# Reading a minibinder interface on an Hpt domain

The surface this binder covers is mostly helical, with a patch of nonpolar side chains bordered by polar and acidic ones. It belongs to an Hpt domain-containing protein from Opitutaceae. All structures and binding effects described here are computed, and none has been measured.

Target sequence: MPDSIPIIDSSAVENLRALGDNDGGAFLREILGIYFADMPARLRELRERLAEGDQSGFTRAAHTIKGSSANVGAARVRAMAEEIEVRSRTSPIKELAGEVERLADLFDEARRELSGEMGEGKS

Starting binder, 86 residues: PFFILHFLFERAIEPDPSKIDVYERAIEELIRYIDKAEAKIAEYEDNDDLSEEEEEQYRSLKRILRFLKRMLKKLKKVLKEAKAQQ

The two are predicted to dock like this:
């Protein structure tokens, strides 16, 4: 996973702002809020599938995280989720425990950066 | 003001007849955003000379549109089920 990938893909954020059309960031905050509220459950699901040895469920959970992260521009989270998804098809998922925890760290990083985008009182 | 879409999806949307008006308002709002996204996508598709940045914006917007349409489908299902419980 190259660290040259930006934390945030500005294209996604810019699109979400443009769809709001002078709403003061309201739409962007709605979509980011859904992502922030949902991701802890998605990460818990990924960890549970790992502990159960449920390979296909693990792969589906990684795929879901990849898609939702792309929607909001969490580019490093998306990239790591993609790596996890791809490797889960060819390797035992028990080998990916470290990558799952790194994914959680990348989500925390993305959340901090995206929270800055949610309008710190500035439209 | 308090944003409806966020709170609906945070709660793992369960059909609730007391919230039918809330679901209907959220659906209307979501349709407006979908229409805006579709209009912008059509502009991109009519342009044969997109820059690299515009291509990235276009791809990103298509992903967002797909996401919004999935939300709409889920919310319509919840509304239908909530009405069935009345």
């Amino acid at each position: 996973m190259p660290d040259s990938i930006p934390i945030i893909d500005s294209s996604a954020v810019e699109n979400l702002r443009a769809l709001g059309d002078n709403d003061g960031g309201a739409f962007l905050r709605e979509i980011l809020g859904i992502y922030f509220a949902d991701m802890p459950a998605r990460l818990r699901e990924l960890r549970e599938r790992l502990a159960e040895g449920d390979q296909s469920g693990f792969t589906r959970a990684a795929h879901t995280i990849k898609g939702s992260s792309a929607n909001v521009g969490a580019a490093r989270v998306r990239a790591m989720a993609e790596e996890i998804e791809v490797r889960s098809r060819t390797s035992p998922i028990k080998e990916l425990a470290g990558e799952v925890e790194r994914l959680a760290d990348l989500f925390d990083e993305a959340r901090r950066e995206l929270s800055g985008e949610m309008g710190e009182g500035k439209s | 003001p308090f944003f409806i879409l966020h709170f609906l999806f945070e709660r793992a949307i369960e059909p609730d007849p007391s919230k039918i008006d809330v679901y209907e308002r959220a659906i209307e709002e979501l349709i407006r955003y979908i229409d805006k996204a579709e209009a912008k996508i059509a502009e991109y598709e009519d342009n044969d000379d997109l820059s690299e940045e515009e291509e990235e914006q276009y791809r990103s917007l298509k992903r967002i549109l797909r996401f919004l349409k999935r939300m709409l489908k889920k919310l319509k299902k919840v509304l239908k089920e909530a009405k069935a419980q009345q």

The target's nonpolar patch includes Leu16, Leu19, Phe27, Ile31 and Ile34. Ser11, Glu14 and Asn15 lie along one side, facing the binder's third helix, while target Glu30 faces the binder's N-terminal segment. Each mutant carries one or more swaps in the binder and is compared with the template, the best design up to that point.

## The N-terminal segment and the polar edge

What does F9D do to the strength of the complex?

Prediction: Nothing notable. Binder Phe9, in the first helix, rests against target Ile34, whereas aspartate finds no lasting partner. The ring's contact therefore seems dispensable, and the starting design remains the template.

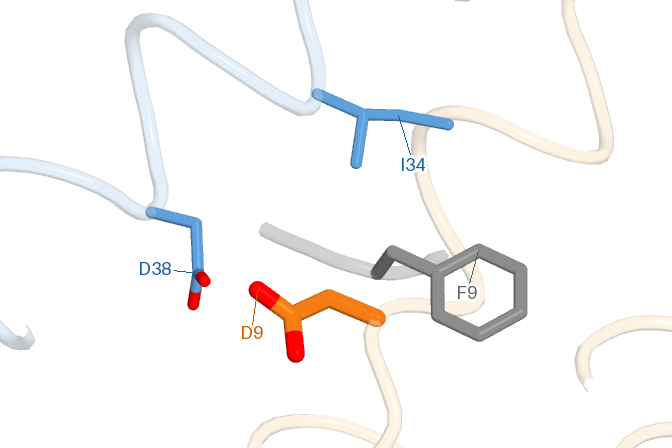
The F9D swap near target Ile34 and Asp38, with the old side chain in gray, the new one in orange and target residues in blue. Dashes in these pictures mark polar contacts in a single prediction; the description keeps to bonds found in a majority of the models.

Does the mutant with H6W, E10M, Q57S and F67H lose affinity for the target?

Prediction: Yes, a great deal. In the template, binder His6 hydrogen-bonds to target Glu30 and Gly33, and binder Glu10 touches target Ala37. On the third helix, Gln57 hydrogen-bonds to target Glu14 and Asn15, while Phe67 lies against target Ile31 and Asn71. The mutant cannot be placed reliably on the target, so its contacts are unknown and no single swap can be blamed.

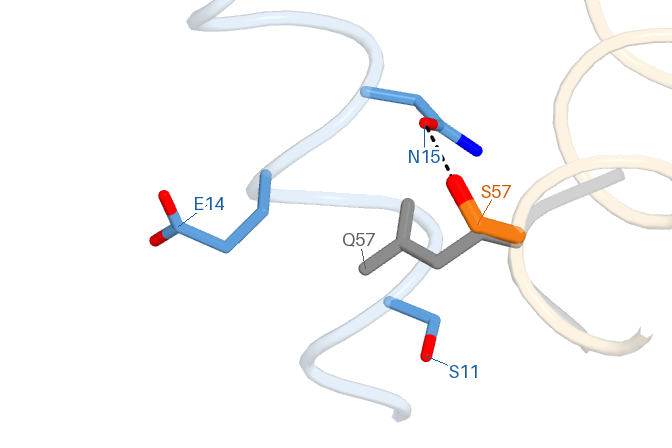
The Q57S swap with target Ser11, Glu14 and Asn15.

Would L5N help or hurt the interaction with the target?

Prediction: Neither, really. Binder Leu5, in the first helix, hydrogen-bonds to target Glu30 through its backbone, which asparagine can do equally well. Elsewhere, binder Arg63 gains a salt bridge to target Asp9 and binder Leu61 loses touch with target Leu19. The template stays as it is.

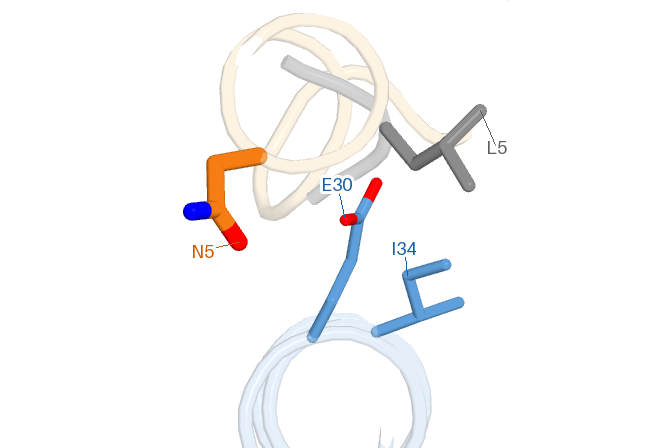
The L5N swap beside target Glu30 and Ile34.

In what direction, if any, would Q57K move binding to the target?

Prediction: Upward. Lysine at this third-helix position keeps glutamine's contact with target Ser11 and its backbone hydrogen bond to target Asn15. It gives up the side-chain hydrogen bond to Asn15, but turns the one to target Glu14 into a salt bridge. Pairing a positive charge with this acidic edge is the likely source of the gain. The Q57K mutant becomes the template, and in its model binder His6 and Glu10 no longer hold steady contacts.

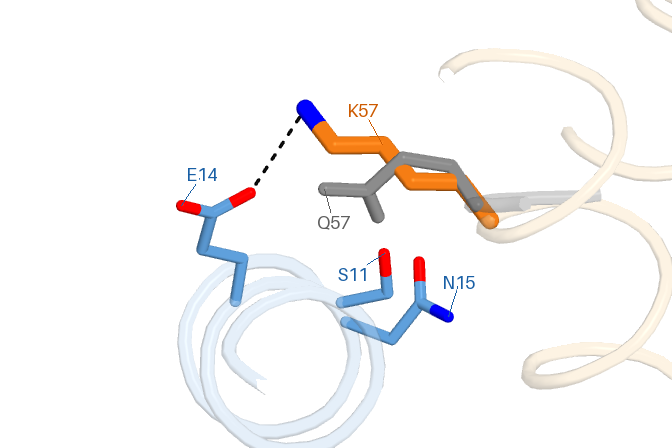
The Q57K swap facing target Ser11, Glu14 and Asn15.

## Around the nonpolar patch

What do H6Q, Y33V, E56Q and I64W together do to the strength of the complex?

Prediction: They weaken it sharply. Binder Tyr33, in the second helix, spans target Leu19 and Phe27, but valine reaches only Leu19. Binder Ile64 sits against target Leu16, and the much larger tryptophan extends to target Ile31 and Asn71 as well. Binder positions 6 and 56 contribute little before or after.

The binder shifts, bringing its N-terminal segment onto target Phe27 and Ile31 and breaking the salt bridge between binder Lys57 and target Glu14. Altered bulk over the patch may be responsible, though the swaps are not separated.

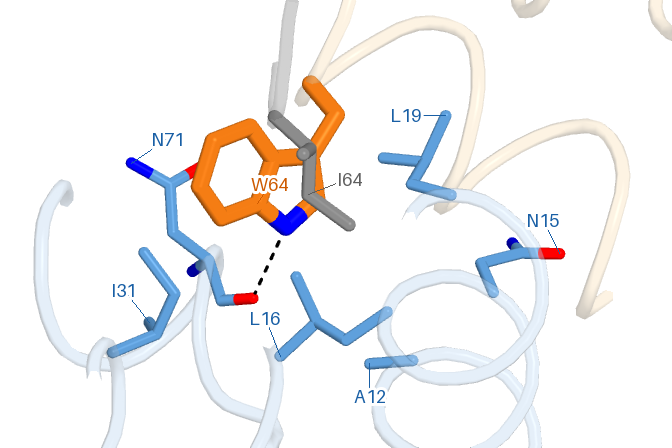
The I64W swap among target residues including Leu16, Ile31 and Asn71.

Does the mutant with E10L, Y33F, K36T and F67R lose affinity for the target?

Prediction: Yes, much of it. Phenylalanine preserves the contacts of binder Tyr33, and position 10 remains unengaged. Threonine at binder position 36 still touches target Leu19 but lacks lysine's hydrogen bond to that residue's backbone. Arginine at binder position 67 leaves target Ile31 and Asn71 and bonds to the backbone of target Ala70.

Again the binder moves and Lys57 loses its salt bridge. A charged group is plausibly a poor replacement for a ring covering nonpolar surface, but the other swaps may contribute.

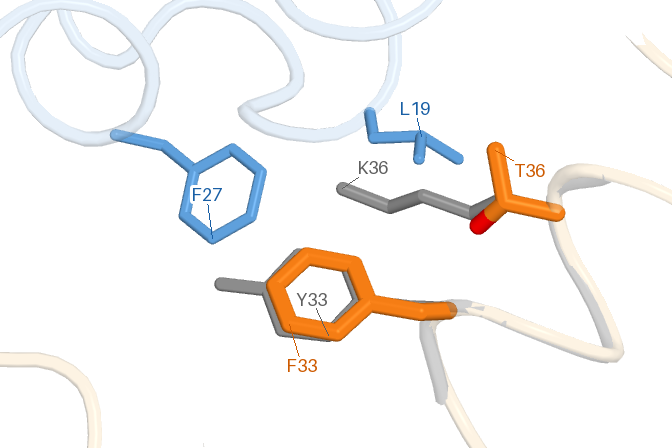
The Y33F and K36T swaps near target Leu19 and Phe27, with the old binder laid onto the new pose.

Would F3M, L5M, E10R and K57R together help or hurt the interaction?

Prediction: Neither, to any real degree. Near the binder's N-terminus, position 3 loses contact with target Glu30, position 5 keeps its backbone bond there and leans against it, and position 10 stays free. Arginine at binder position 57 retains the salt bridge to target Glu14 and adds a hydrogen bond to target Asn15. Either long, positive side chain appears to suit this site, and the template keeps its lysine.

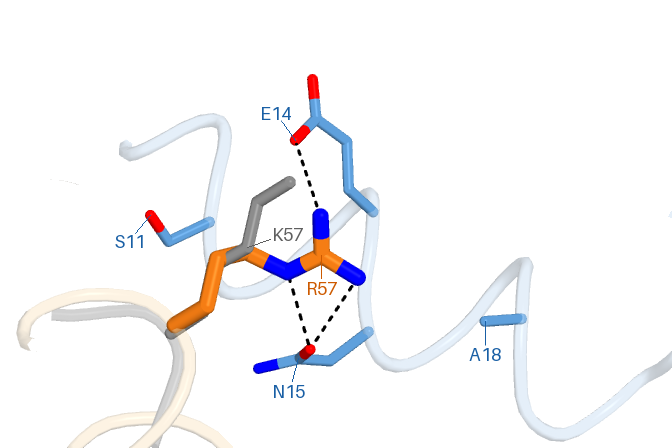
The K57R swap with target Ser11, Glu14, Asn15 and Ala18.

In what direction, if any, would E10A, K57R, L61V and I64V move binding?

Prediction: Steeply downward. No dependable arrangement of the complex emerges. In the template, binder Leu61 rests on target Asn15 and binder Ile64 on target Leu16. Since Glu10 has no steady partner and K57R was tolerated in the previous mutant, suspicion falls on the valines. They may be too short to fill the space between the third helix and the target, although neither is tested alone.

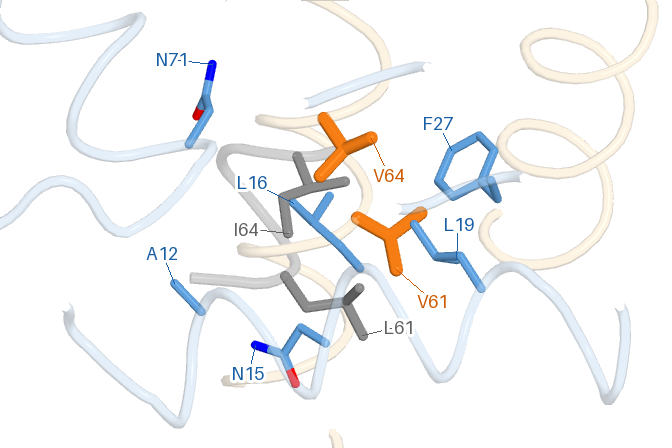
The I64V and L61V swaps near target Asn15, Leu16, Leu19 and Phe27.

What do I4P, H6E, F9A and F67M together do to the strength of the complex?

Prediction: They strengthen it. Proline at binder position 4, which has no amide hydrogen to donate, loses the backbone bond to target Glu30. Position 6 remains out of contact, and alanine at position 9 only grazes target Ile34, Ala37 and Asp38. Methionine at binder position 67 covers target Ile31 and Asn71 as phenylalanine did, with a more flexible nonpolar chain.

These contacts do not explain the gain, and no one swap can take the credit. All four are carried into the new template.

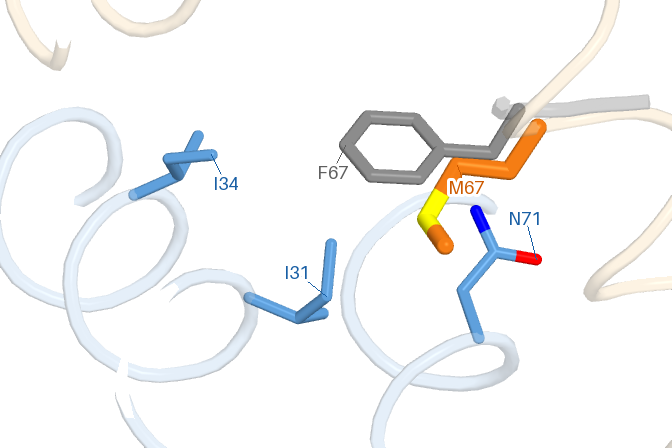
The F67M swap against target Ile31, Ile34 and Asn71.

## Along the margins of the interface

Does the A26G mutant lose affinity for the target?

Prediction: No, affinity is preserved. Binder position 26, in the second helix, has no stable contact with the target as either alanine or glycine. Binder Phe2 and Arg63 pick up contacts with target Glu30 and Ala70, respectively, to no clear benefit. The swap is not kept.

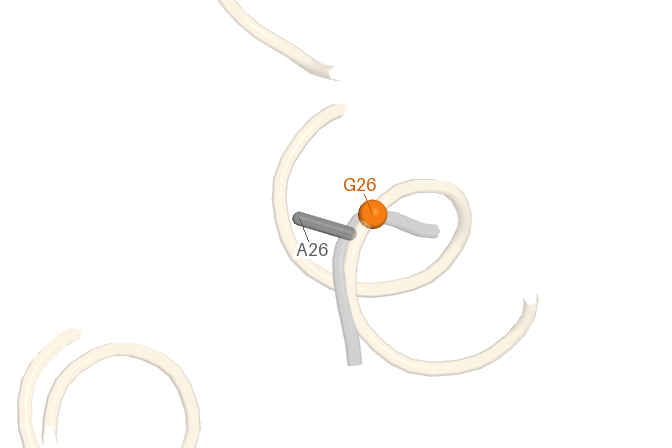
The A26G swap, with no target residue close enough to be drawn.

Would E56T help or hurt the interaction with the target?

Prediction: It does neither. Glutamate and threonine at this third-helix position both just brush target Ser11. Removing a negative charge might seem useful near an acidic surface, but this one is apparently too peripheral to matter. The template keeps Glu56.

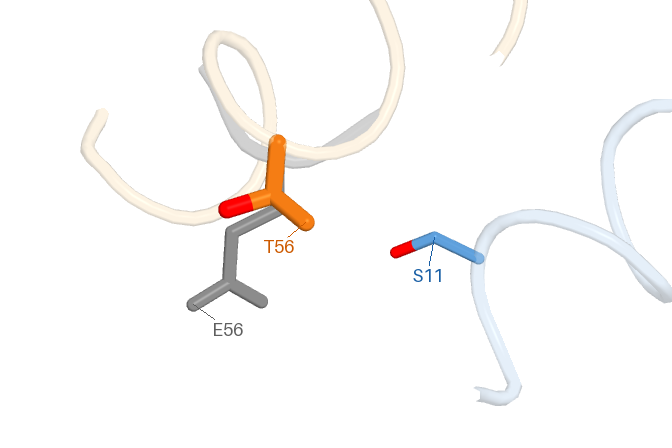
The E56T swap next to target Ser11.

In what direction, if any, would A37G move binding to the target?

Prediction: It stays put. Binder Ala37, in the second helix, makes only glancing contact with target Leu19, and so does glycine. Binder Leu61 now reaches that same leucine, perhaps making up for the missing methyl group. The template is unchanged.

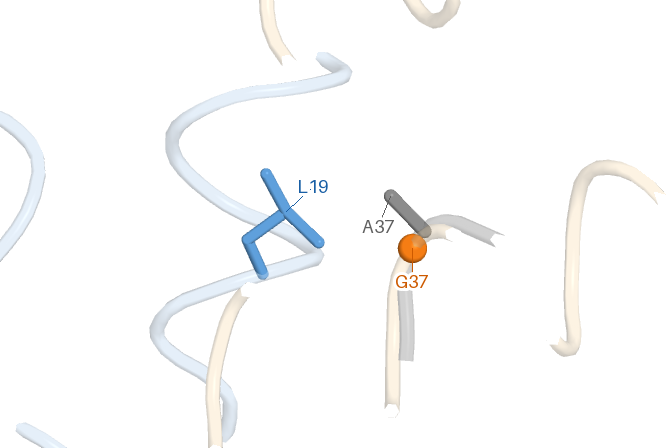
The A37G swap beside target Leu19.

What do F2R, L8F, Y33D and K57S together do to the strength of the complex?

Prediction: They weaken it greatly. Arginine at binder position 2 gains contact with target Phe27 and Glu30, and phenylalanine at position 8 meets target Ile34 as leucine did. However, aspartate at binder position 33 abandons target Leu19 and puts a charge beside target Phe27. Serine at binder position 57 hydrogen-bonds to target Asn15 but cannot form the salt bridge to Glu14. These two changes are the likelier causes, though their shares are unknown.

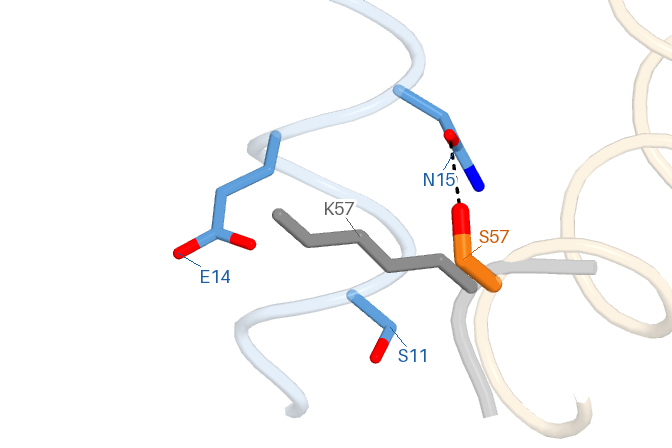
The K57S swap with target Ser11, Glu14 and Asn15.

Does the F2Q mutant lose affinity for the target?

Prediction: No, it holds about level. Binder Phe2, in the N-terminal loop, only skims target Glu30, and glutamine makes no persistent contact. There seems to have been little to lose, and the template stands.

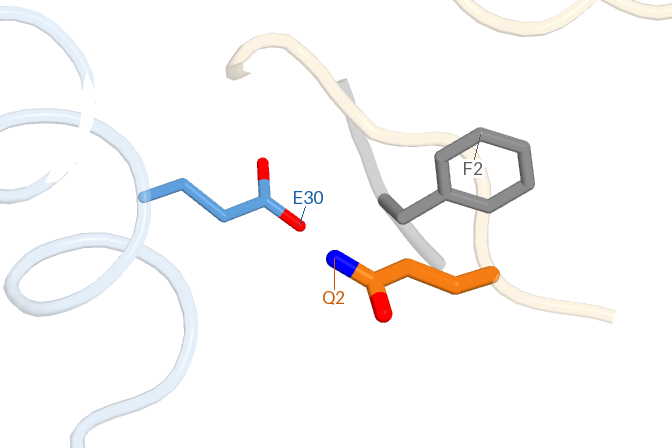
The F2Q swap near target Glu30.

## The face of the third helix

Would L68A help or hurt the interaction with the target?

Prediction: It hurts badly. Binder Leu68 presses against the ring of target Phe27, which alanine is too short to reach. Binder Tyr33 gains a hydrogen bond to target Asp23 and binder Leu61 touches target Leu19, but these do not compensate. The single swap suggests that nonpolar cover of Phe27 is central to the interface.

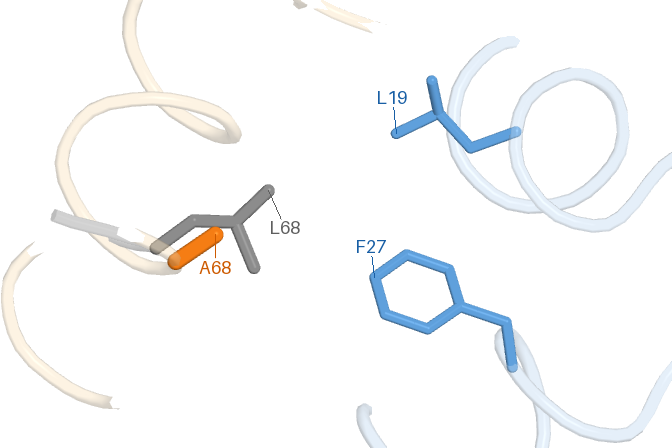
The L68A swap near target Leu19 and Phe27.

In what direction, if any, would L61S move binding to the target?

Prediction: Far downward. Binder Leu61 lies against target Asn15, and serine replaces that contact with a hydrogen bond. Binder Lys36 also stops resting on target Leu19, while binder Lys57 loses its close fit against target Ser11 and Glu14. The leucine probably helps seat this whole region in a way a small polar group cannot.

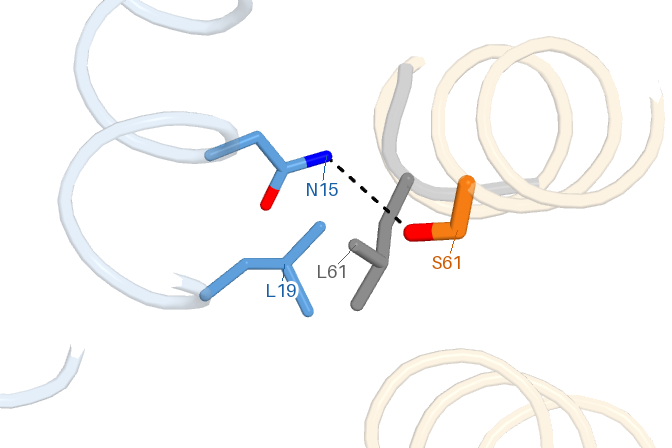
The L61S swap beside target Asn15 and Leu19.

What does L61K do to the strength of the complex?

Prediction: It weakens it considerably. Like serine, lysine hydrogen-bonds to target Asn15, and binder Lys57 again loosens against target Ser11 and Glu14. With both a short and a long polar side chain faring poorly, length alone seems insufficient. The position appears to need leucine's nonpolar bulk, even though its nearest partner is polar.

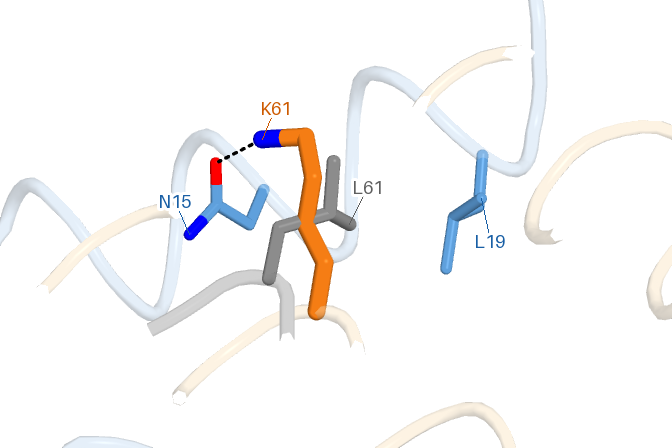
The L61K swap beside target Asn15 and Leu19.

Does the L68P mutant lose affinity for the target?

Prediction: Yes, heavily. The binder no longer settles into a credible position on the target. Proline removes the leucine side chain that meets target Phe27 and is also likely to distort the third helix. Because alanine fares poorly here too, losing that side chain may be damaging even without the distortion.

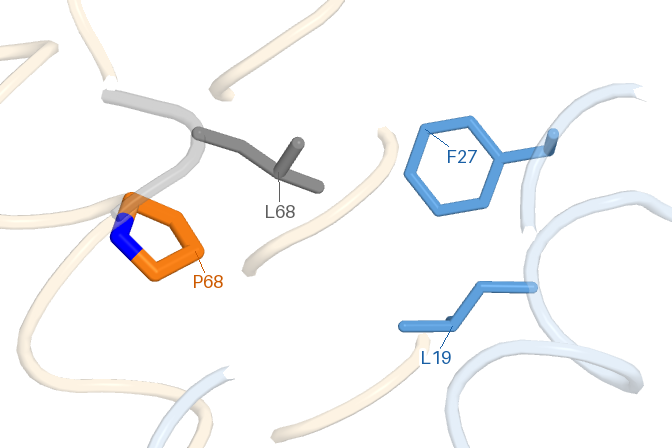
The L68P swap near target Leu19 and Phe27.

Would I64M help or hurt the interaction with the target?

Prediction: It hurts a great deal. Binder Ile64 touches target Asn15 and Leu16. Methionine keeps those partners, reaches target Leu19 and adds a backbone hydrogen bond with target Asn71, so the contacts do not account for the loss. Isoleucine's particular size and branched shape may fit best, which would agree with the poor showing of the mutants containing tryptophan or valine here.

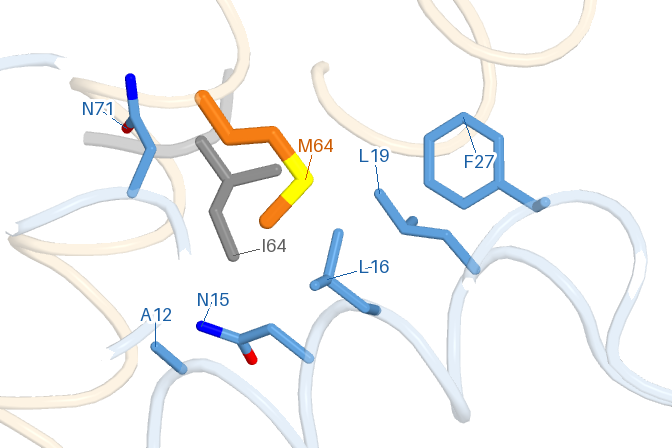
The I64M swap among target Asn15, Leu16, Leu19 and Asn71.

## What the target wants from a binder

The best design overall combines Q57K with I4P, H6E, F9A and F67M. It is predicted to bind far better than the starting design, and its interface is modelled with confidence.

Final binder: PFFPLEFLAERAIEPDPSKIDVYERAIEELIRYIDKAEAKIAEYEDNDDLSEEEEEKYRSLKRILRMLKRMLKKLKKVLKEAKAQQ

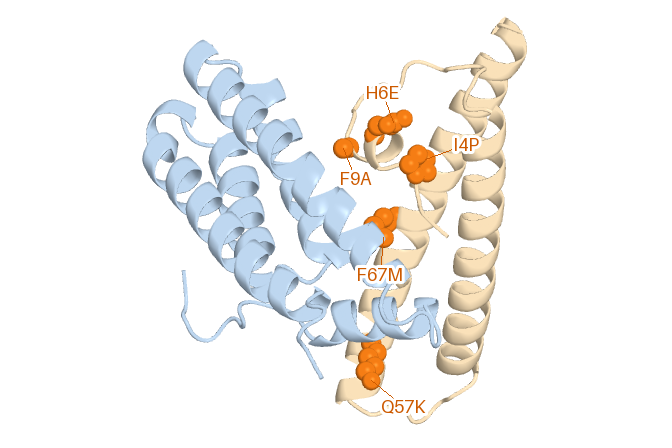
The whole final complex, with the target in pale blue, the binder in pale orange and side chains that differ from the start as orange spheres.

The predictions favor a closely fitted, nonpolar face on the binder's third helix. Single swaps point to Leu61 against target Asn15, Ile64 against target Asn15 and Leu16, and Leu68 against target Phe27. Binder Met67 and Met71 extend this face over target Ile31. At its edge, the models favor a long positive side chain at binder position 57, lysine or probably arginine, paired with target Glu14.

On the second helix, Tyr33 covers target Leu19 and Phe27, while Lys36 lies against target Leu19 and forms a salt bridge with target Asp21. Keeping both is prudent, though they were changed only in groups. The binder's N-terminal segment and positions 26, 37 and 56 look more tolerant.

The predictions argue against polar residues at binder position 61, alanine or proline at 68, and even a mild-looking replacement at 64. They favor preserving the fit of these side chains over trading it for extra hydrogen bonds or contacts.